# Fitting a minibinder to the strands of a DUF3617 protein

A tyrosine, with its flat ring and polar tip, stands out from a strand of the target, a DUF3617 family protein from an unclassified Erythrobacter. The strands around it mix hydrophobic, polar and charged side chains, and a 69-residue minibinder is modelled against them. All structures and binding outcomes here come from computation, not measurement.

Target: MLRTGTTSTRSSGRLRSGAIGAAIAALALVSPVRAAAPELGKLQPLQSGMWEVRDRETKATSRICLRSGTELIRLRHRSNGPCKSYLIEDGPSRVAVQYSCSKSGYGLTTIRRESSTLVQLTSEGMSNGQPFSFSVEARRTGGC

Starting binder: QDIYDRPYLFEIVIYDKNGEEEAPMPSRMSLRQLANLYKNLKEEGNHVIVSGEYSPEELEKILEELIKQ

Predicted structure:
Amino acid sequence: MLRTGTTSTRSSGRLRSGAIGAAIAALALVSPVRAAAPELGKLQPLQSGMWEVRDRETKATSRICLRSGTELIRLRHRSNGPCKSYLIEDGPSRVAVQYSCSKSGYGLTTIRRESSTLVQLTSEGMSNGQPFSFSVEARRTGGC
Amino acid sequence: QDIYDRPYLFEIVIYDKNGEEEAPMPSRMSLRQLANLYKNLKEEGNHVIVSGEYSPEELEKILEELIKQ
């Protein structure tokens, strides 16, 4: 049977050269800035789970299932589409991230970590042609 | 609050190492924040143009001086 023969070389064999290409890409990752990836840099960990996000001005609340914590960076751009992030401030209790979602907009988000379950966050920018600016408290309330 | 920590409105244009342009991003940040962004972007091989509050030449000089600190 040839069920693996036709695809095995395509899926693995020629990929030794692809693995070499991956090694080249690994060299591109040597920069100290890439060591600050993921997008939260040196920020101390946030617990995964369900978080309540409360707006300081409107008192409106919403919920978000936090996995890596990067979900907090783009609260106004949580929908699909590629986004790039640029770390501006990078500390254990505070990060500032500039992000761009191309035509969908951009933002500057500051996260101040008070504990693994509590952050203060501001974000401002443009979303689908509409300016935004908000300040929220986000607190873990439980599991997702 | 010194003048390097006051927020101003800046316009930031980024060209990645492949020459692809991100849309211009007007952003309210301090000169220290802008200097950090400028430094980090250039270290990644991007070309960055910034403007606002100062001429582009003046702004570049200010940012390069702040980076030395």

Each mutant makes one change to the template, the best design so far, which at first is the starting binder.

## Mutant 1: S27Y

Problem: Ser27, on the binder's second strand, hydrogen-bonds to target Gln98. Is S27Y expected to enhance or reduce affinity?

Solution: It is expected to reduce it, so Ser27 stays. The mutant cannot be placed reliably on the target. A bulky ring probably does not fit where the small serine reaches Gln98.

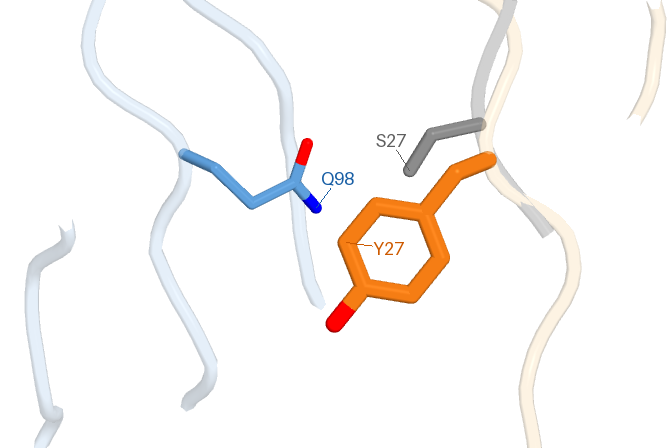
S27Y near target Gln98, with the old side chain gray, the new one orange and target residues blue. Each close-up shows one of several predicted models, with close polar atoms joined by dashes; only those that persist from model to model count as bonds in the text.

## Mutant 2: M25Q

Problem: Met25, on the binder's second strand, rests against target Gln98, Ser100 and Tyr106. Would M25Q count as affinity-maturing?

Solution: No, predicted affinity stays about flat, and Met25 is kept. Glutamine still meets Tyr106 and hydrogen-bonds to Gln98 and Ser100, while some contacts shift elsewhere. The new bonds may merely repay the cost of taking a polar amide out of water.

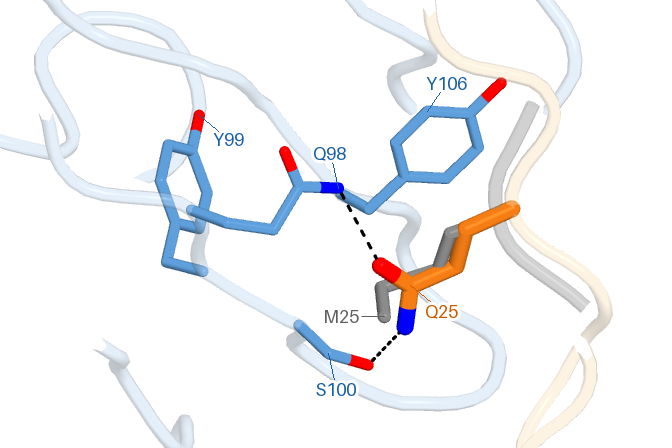
M25Q with target Gln98, Ser100 and Tyr106.

## Mutant 3: Q33G

Problem: Gln33, on the binder's first helix, lies against target Ile88 and hydrogen-bonds to Glu89. If the binder carried Q33G, would binding get stronger?

Solution: No, it is predicted to weaken, so Gln33 stays. No dependable bound arrangement emerges. Glycine has no side chain to cover Ile88 and tends to loosen helices, and either could explain the loss.

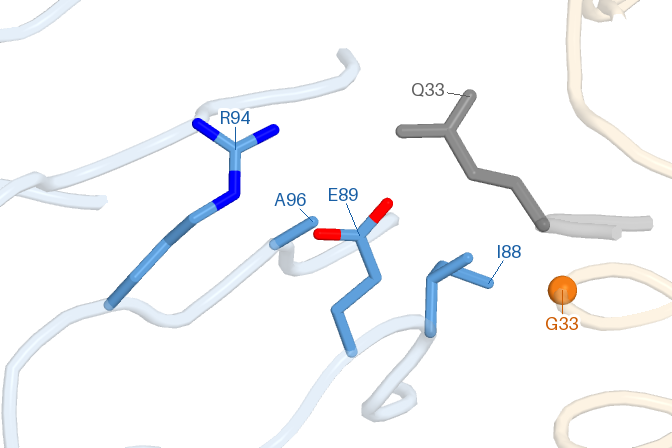
Q33G with target Ile88, Glu89, Arg94 and Ala96.

## Mutant 4: L37Q

Problem: Leu37, on the binder's first helix, touches target Tyr86 and Ile88. Explain what L37Q does to binding.

Solution: It severely impairs predicted binding and is discarded. The binder's position becomes uncertain. A polar amide is probably a poor substitute for leucine between an aromatic ring and a hydrocarbon side chain.

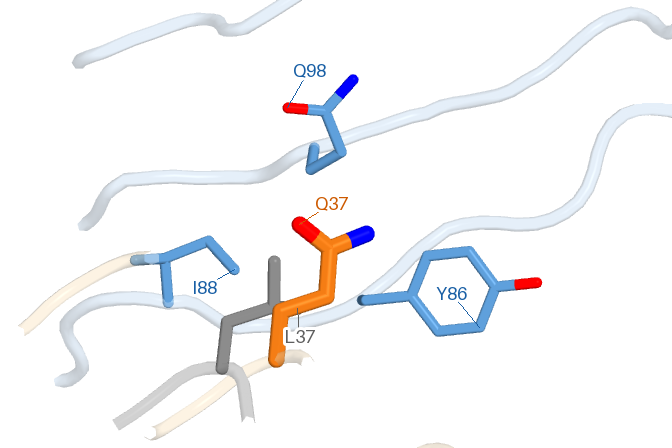
L37Q with target Tyr86, Ile88 and Gln98.

## Mutant 5: K17T

Problem: Lys17, in a binder loop, has no lasting contact with the target. Is K17T expected to be affinity-enhancing or affinity-reducing?

Solution: It is expected to be neither, and the template stands. Threonine finds no steady partner either, which likely explains why losing the charge matters little.

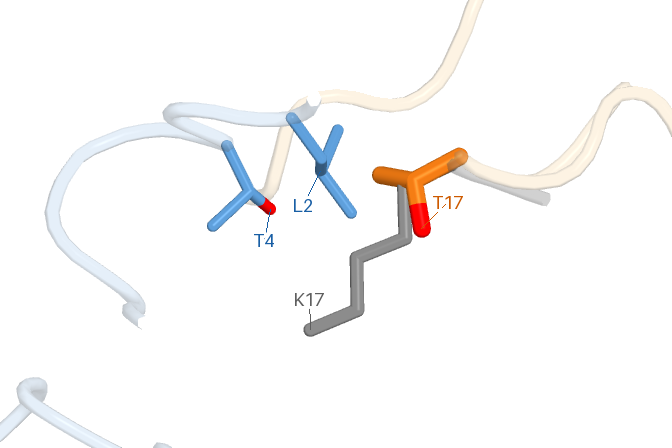
K17T with target Leu2 and Thr4, the old binder superimposed on the new pose.

## Mutant 6: I14F

Problem: Ile14, on the binder's first strand, sits against target Tyr86. Would I14F be considered an affinity-maturing change?

Solution: Yes, it is predicted to mature affinity, and Phe14 enters the template. The new ring only grazes Tyr86. Elsewhere, binder Glu44 now meets Tyr86 and binder Leu37 reaches target Gln98. Binder Glu22 trades its salt bridge with target Lys84 for a hydrogen bond to Ser102, and binder Met25 leaves target Ser100. The benefit may be indirect, with the larger side chain altering how the helix sits.

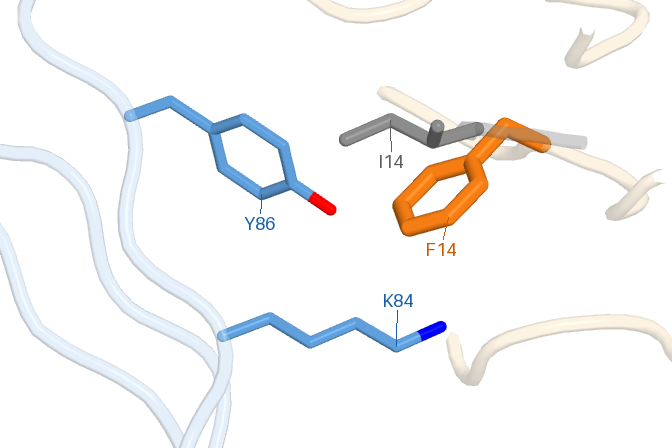
I14F with target Lys84 and Tyr86.

## Mutant 7: R28N

Problem: Arg28, on the binder's second strand, just brushes target Leu108 and Glu124. Would a binder carrying R28N hold on more strongly?

Solution: No, modelled binding stays about the same, and Arg28 remains. Asparagine skims the same residues. Arginine could in principle pair with Glu124, but it seems too peripheral to gain much from that.

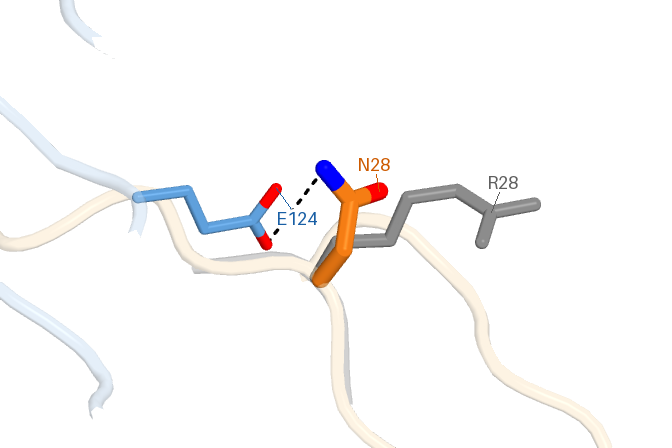
R28N with target Glu124.

## Mutant 8: E44A

Problem: Glu44, on the binder's first helix, leans on target Tyr86. Explain what E44A does to binding.

Solution: It greatly impairs computed binding, so Glu44 stays. No trustworthy pose is found. Alanine suits helices well, so the likelier cause is that its methyl group cannot reach the tyrosine.

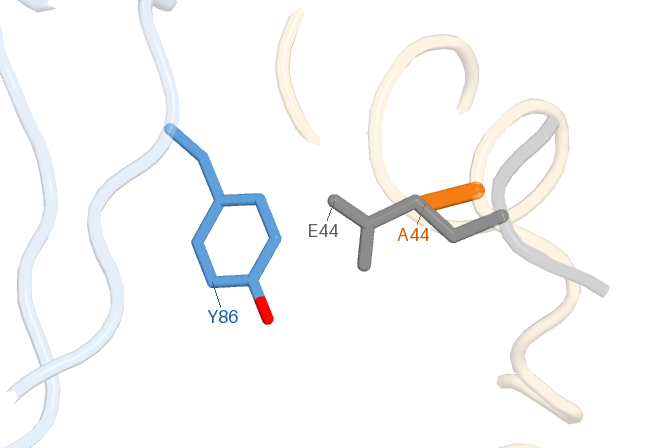
E44A with target Tyr86.

## Mutant 9: L41S

Problem: Leu41, on the same binder helix, also presses against target Tyr86. Should L41S be expected to raise or lower affinity?

Solution: It is expected to lower it sharply, and Leu41 is retained. The complex cannot be modelled with confidence. Small, polar serine presumably strips hydrophobic cover from the ring.

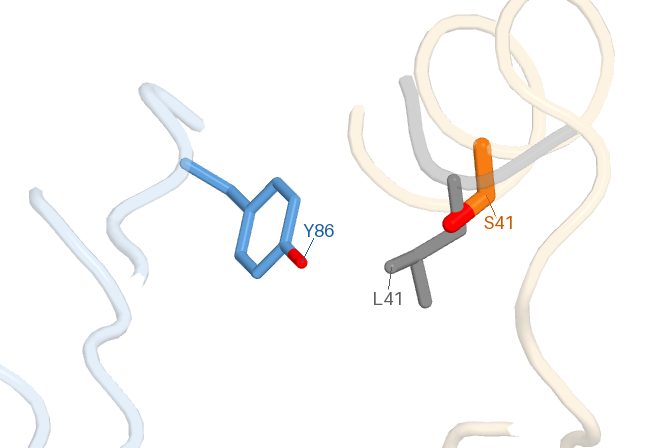
L41S with target Tyr86, the mutant superimposed on the template's pose.

## Mutant 10: E44N

Problem: Binder Glu44 extends a long, acidic side chain to target Tyr86. Would E44N, which brings a shorter, neutral amide, mature affinity?

Solution: No, it badly erodes predicted affinity and is dropped. There is no reliable pose to inspect. Since alanine also fails, the position seems to need glutamate's reach, its charge or both, and polarity alone does not suffice.

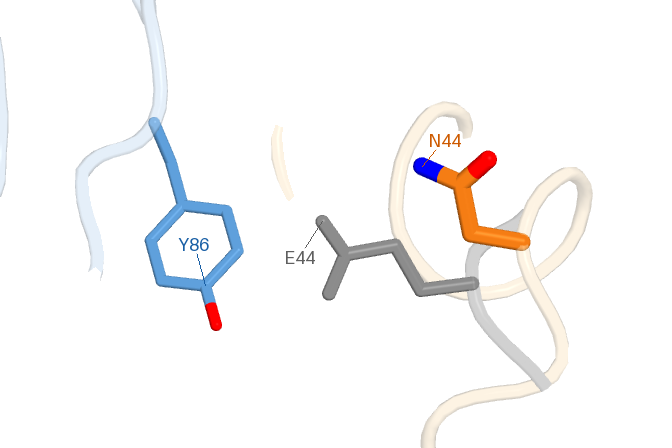
E44N with target Tyr86, the mutant overlaid on the template's pose.

## Mutant 11: Q33E

Problem: Binder Gln33 touches target Ile88 and Glu89, hydrogen-bonding to the latter. If the binder carried Q33E, would binding strengthen?

Solution: No, it is predicted to become far weaker, and the template stands. The mutant has no well-defined placement. Glutamate has nearly glutamine's shape, but it cannot donate the hydrogen bond, and its negative charge probably repels Glu89.

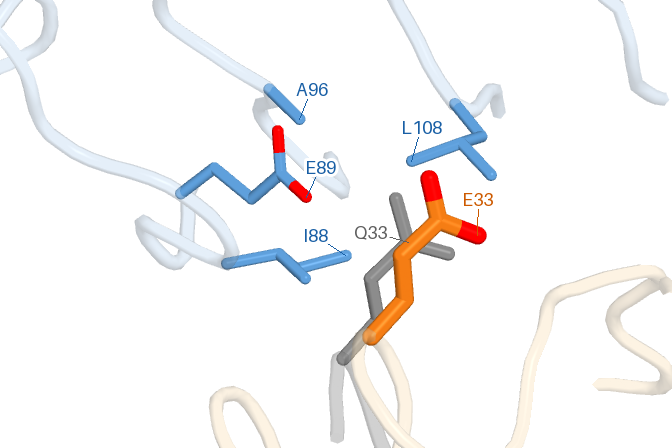
Q33E with target Ile88, Glu89, Ala96 and Leu108.

## Mutant 12: N40Q

Problem: Asn40, on the binder's first helix, hydrogen-bonds to the backbone of target Leu87. Explain what N40Q does to binding.

Solution: It greatly enhances predicted binding, and Gln40 joins Phe14 in the template. Glutamine keeps the backbone bond and also lies against target Tyr86. Binder Glu22 regains its salt bridge to target Lys84, and binder Met25 returns to target Ser100. The extra methylene likely lets one side chain serve both ring and backbone.

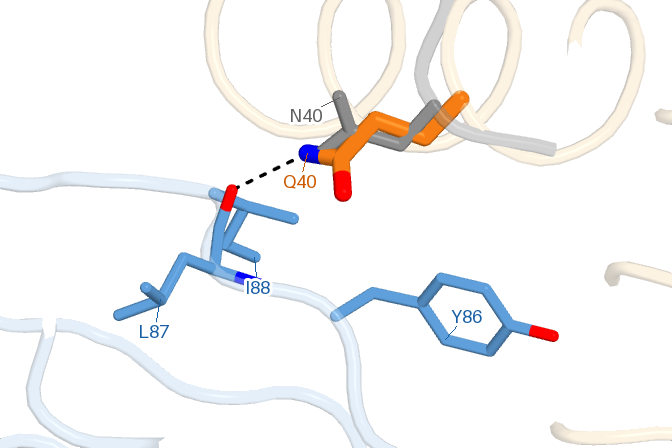
N40Q with target Tyr86, Leu87 and Ile88.

## Mutant 13: F14Y

Problem: Binder Phe14 lightly touches target Lys84 and Tyr86. Is F14Y expected to enhance or reduce affinity?

Solution: It is expected to do neither, so Phe14 stays. Tyrosine grazes target Tyr86 and Ser100, while binder Glu22 loses its salt bridge to Lys84 and a hydrogen bond to Ser100. The ring common to both residues seems to be what counts, with no net gain from the hydroxyl.

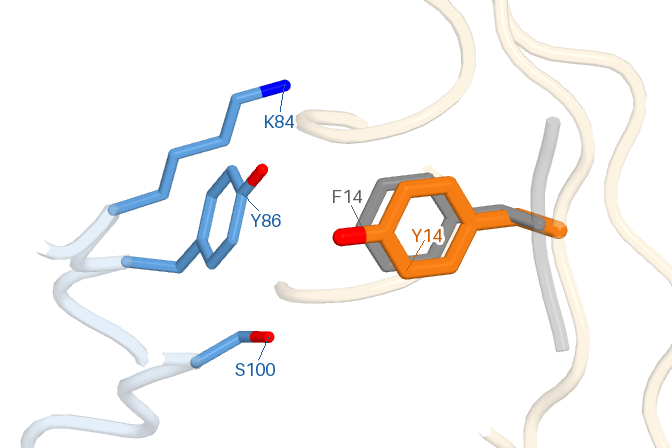
F14Y with target Lys84, Tyr86 and Ser100.

## Mutant 14: P26N

Problem: Pro26, on the binder's second strand, rests on target Tyr106 and makes a backbone hydrogen bond to it. Would P26N be an affinity-maturing change?

Solution: Yes, predicted affinity improves, and Asn26 enters the template. The backbone bond survives, although the packing against Tyr106 goes. Binder Ser27 now touches target Leu108, and binder Gln33 sits less closely against target Glu89. Proline restricts the backbone and fits strands poorly, so removing it may let this strand settle.

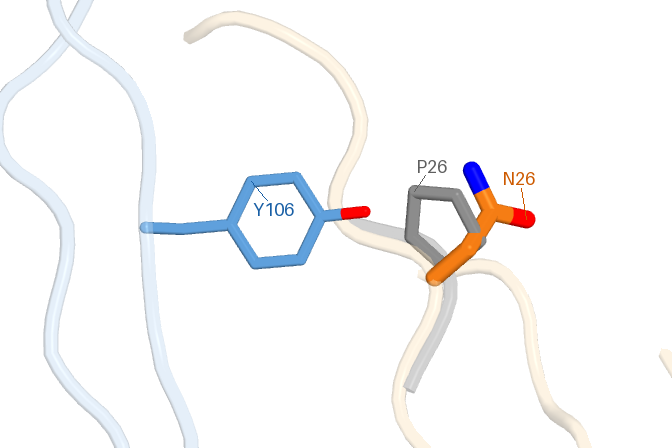
P26N with target Tyr106.

## Mutant 15: N26V

Problem: Binder Asn26 holds target Tyr106 through a backbone hydrogen bond. With N26V, would binding get stronger?

Solution: No, it is predicted to stay about the same, and Asn26 is kept. Valine makes the same bond. That such different side chains do equally well suggests the earlier gain comes from removing proline.

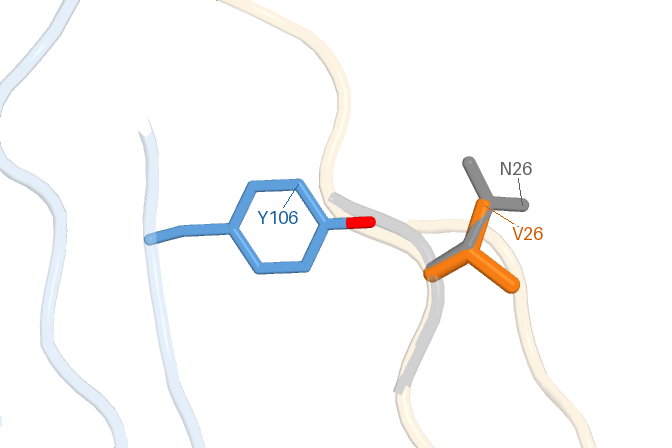
N26V with target Tyr106.

## Mutant 16: K61E

Problem: Lys61, on the binder's second helix, has no steady partner on the target. Explain what K61E does to binding.

Solution: It leaves computed binding essentially unchanged and is not carried forward. Glutamate also makes no lasting contact, so the charge reversal is probably too remote to matter. Binder Ser27 slips off target Leu108 at no evident cost.

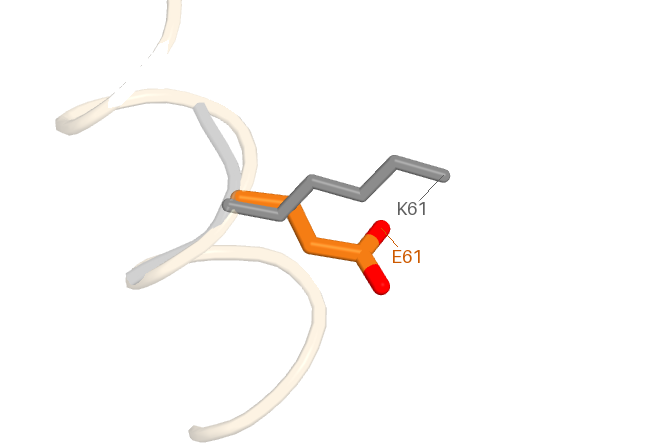
K61E, with no target residue near enough to draw.

## Mutant 17: Q33L

Problem: Binder Gln33 covers target Ile88 and hydrogen-bonds to Glu89. Is Q33L expected to be affinity-enhancing or affinity-reducing?

Solution: It is expected to be neither, and Gln33 remains. Leucine lies against both residues without the hydrogen bond. Binder Glu22 settles against target Ser102, and binder Ser27 leaves target Leu108. Taken with glycine and glutamate, this suggests that the position needs bulk without negative charge, and that packing can replace the bond.

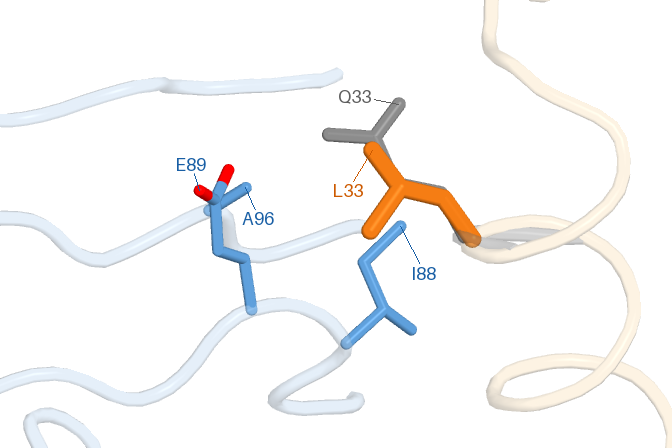
Q33L with target Ile88, Glu89 and Ala96.

## What this target wants from a binder

The best design is mutant 14, which carries I14F+P26N+N40Q. It is predicted to bind far better than the starting binder, and its interface is modelled with confidence.

Final binder: QDIYDRPYLFEIVFYDKNGEEEAPMNSRMSLRQLANLYKQLKEEGNHVIVSGEYSPEELEKILEELIKQ

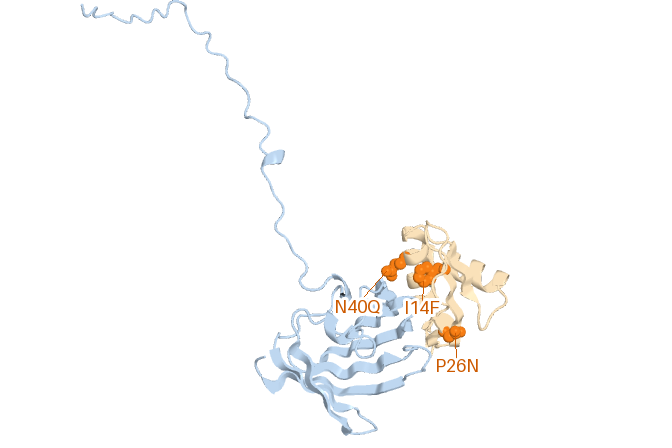
The final complex, with the target pale blue, the binder pale orange and the side chains of I14F+P26N+N40Q as orange spheres.

Above all, the predictions favor a helix that surrounds target Tyr86 and covers Ile88. On the binder, that means hydrophobic leucines at 37 and 41, a glutamine at 40 long enough to touch the ring while bonding to the target backbone, and a glutamate at 44, which both touches and hydrogen-bonds to Tyr86 in the final model. Position 33 does best with a sizeable neutral side chain, glutamine or leucine. An aromatic residue at 14 helps, probably indirectly.

Along the binder's second strand, the predictions favor methionine or glutamine at 25, asparagine or valine over proline at 26, and small serine over tyrosine at 27. Binder Glu22, Met29 and Asn36 also contact the target, but their preferences are untested. Positions 17, 28 and 61 are indifferent to the changes tried.

The changes to avoid are those that cost predicted affinity: polar replacements for Leu37 or Leu41, shorter neutral residues in place of Glu44, a bulky ring at 27, and either glycine or a negative charge at 33, beside target Glu89.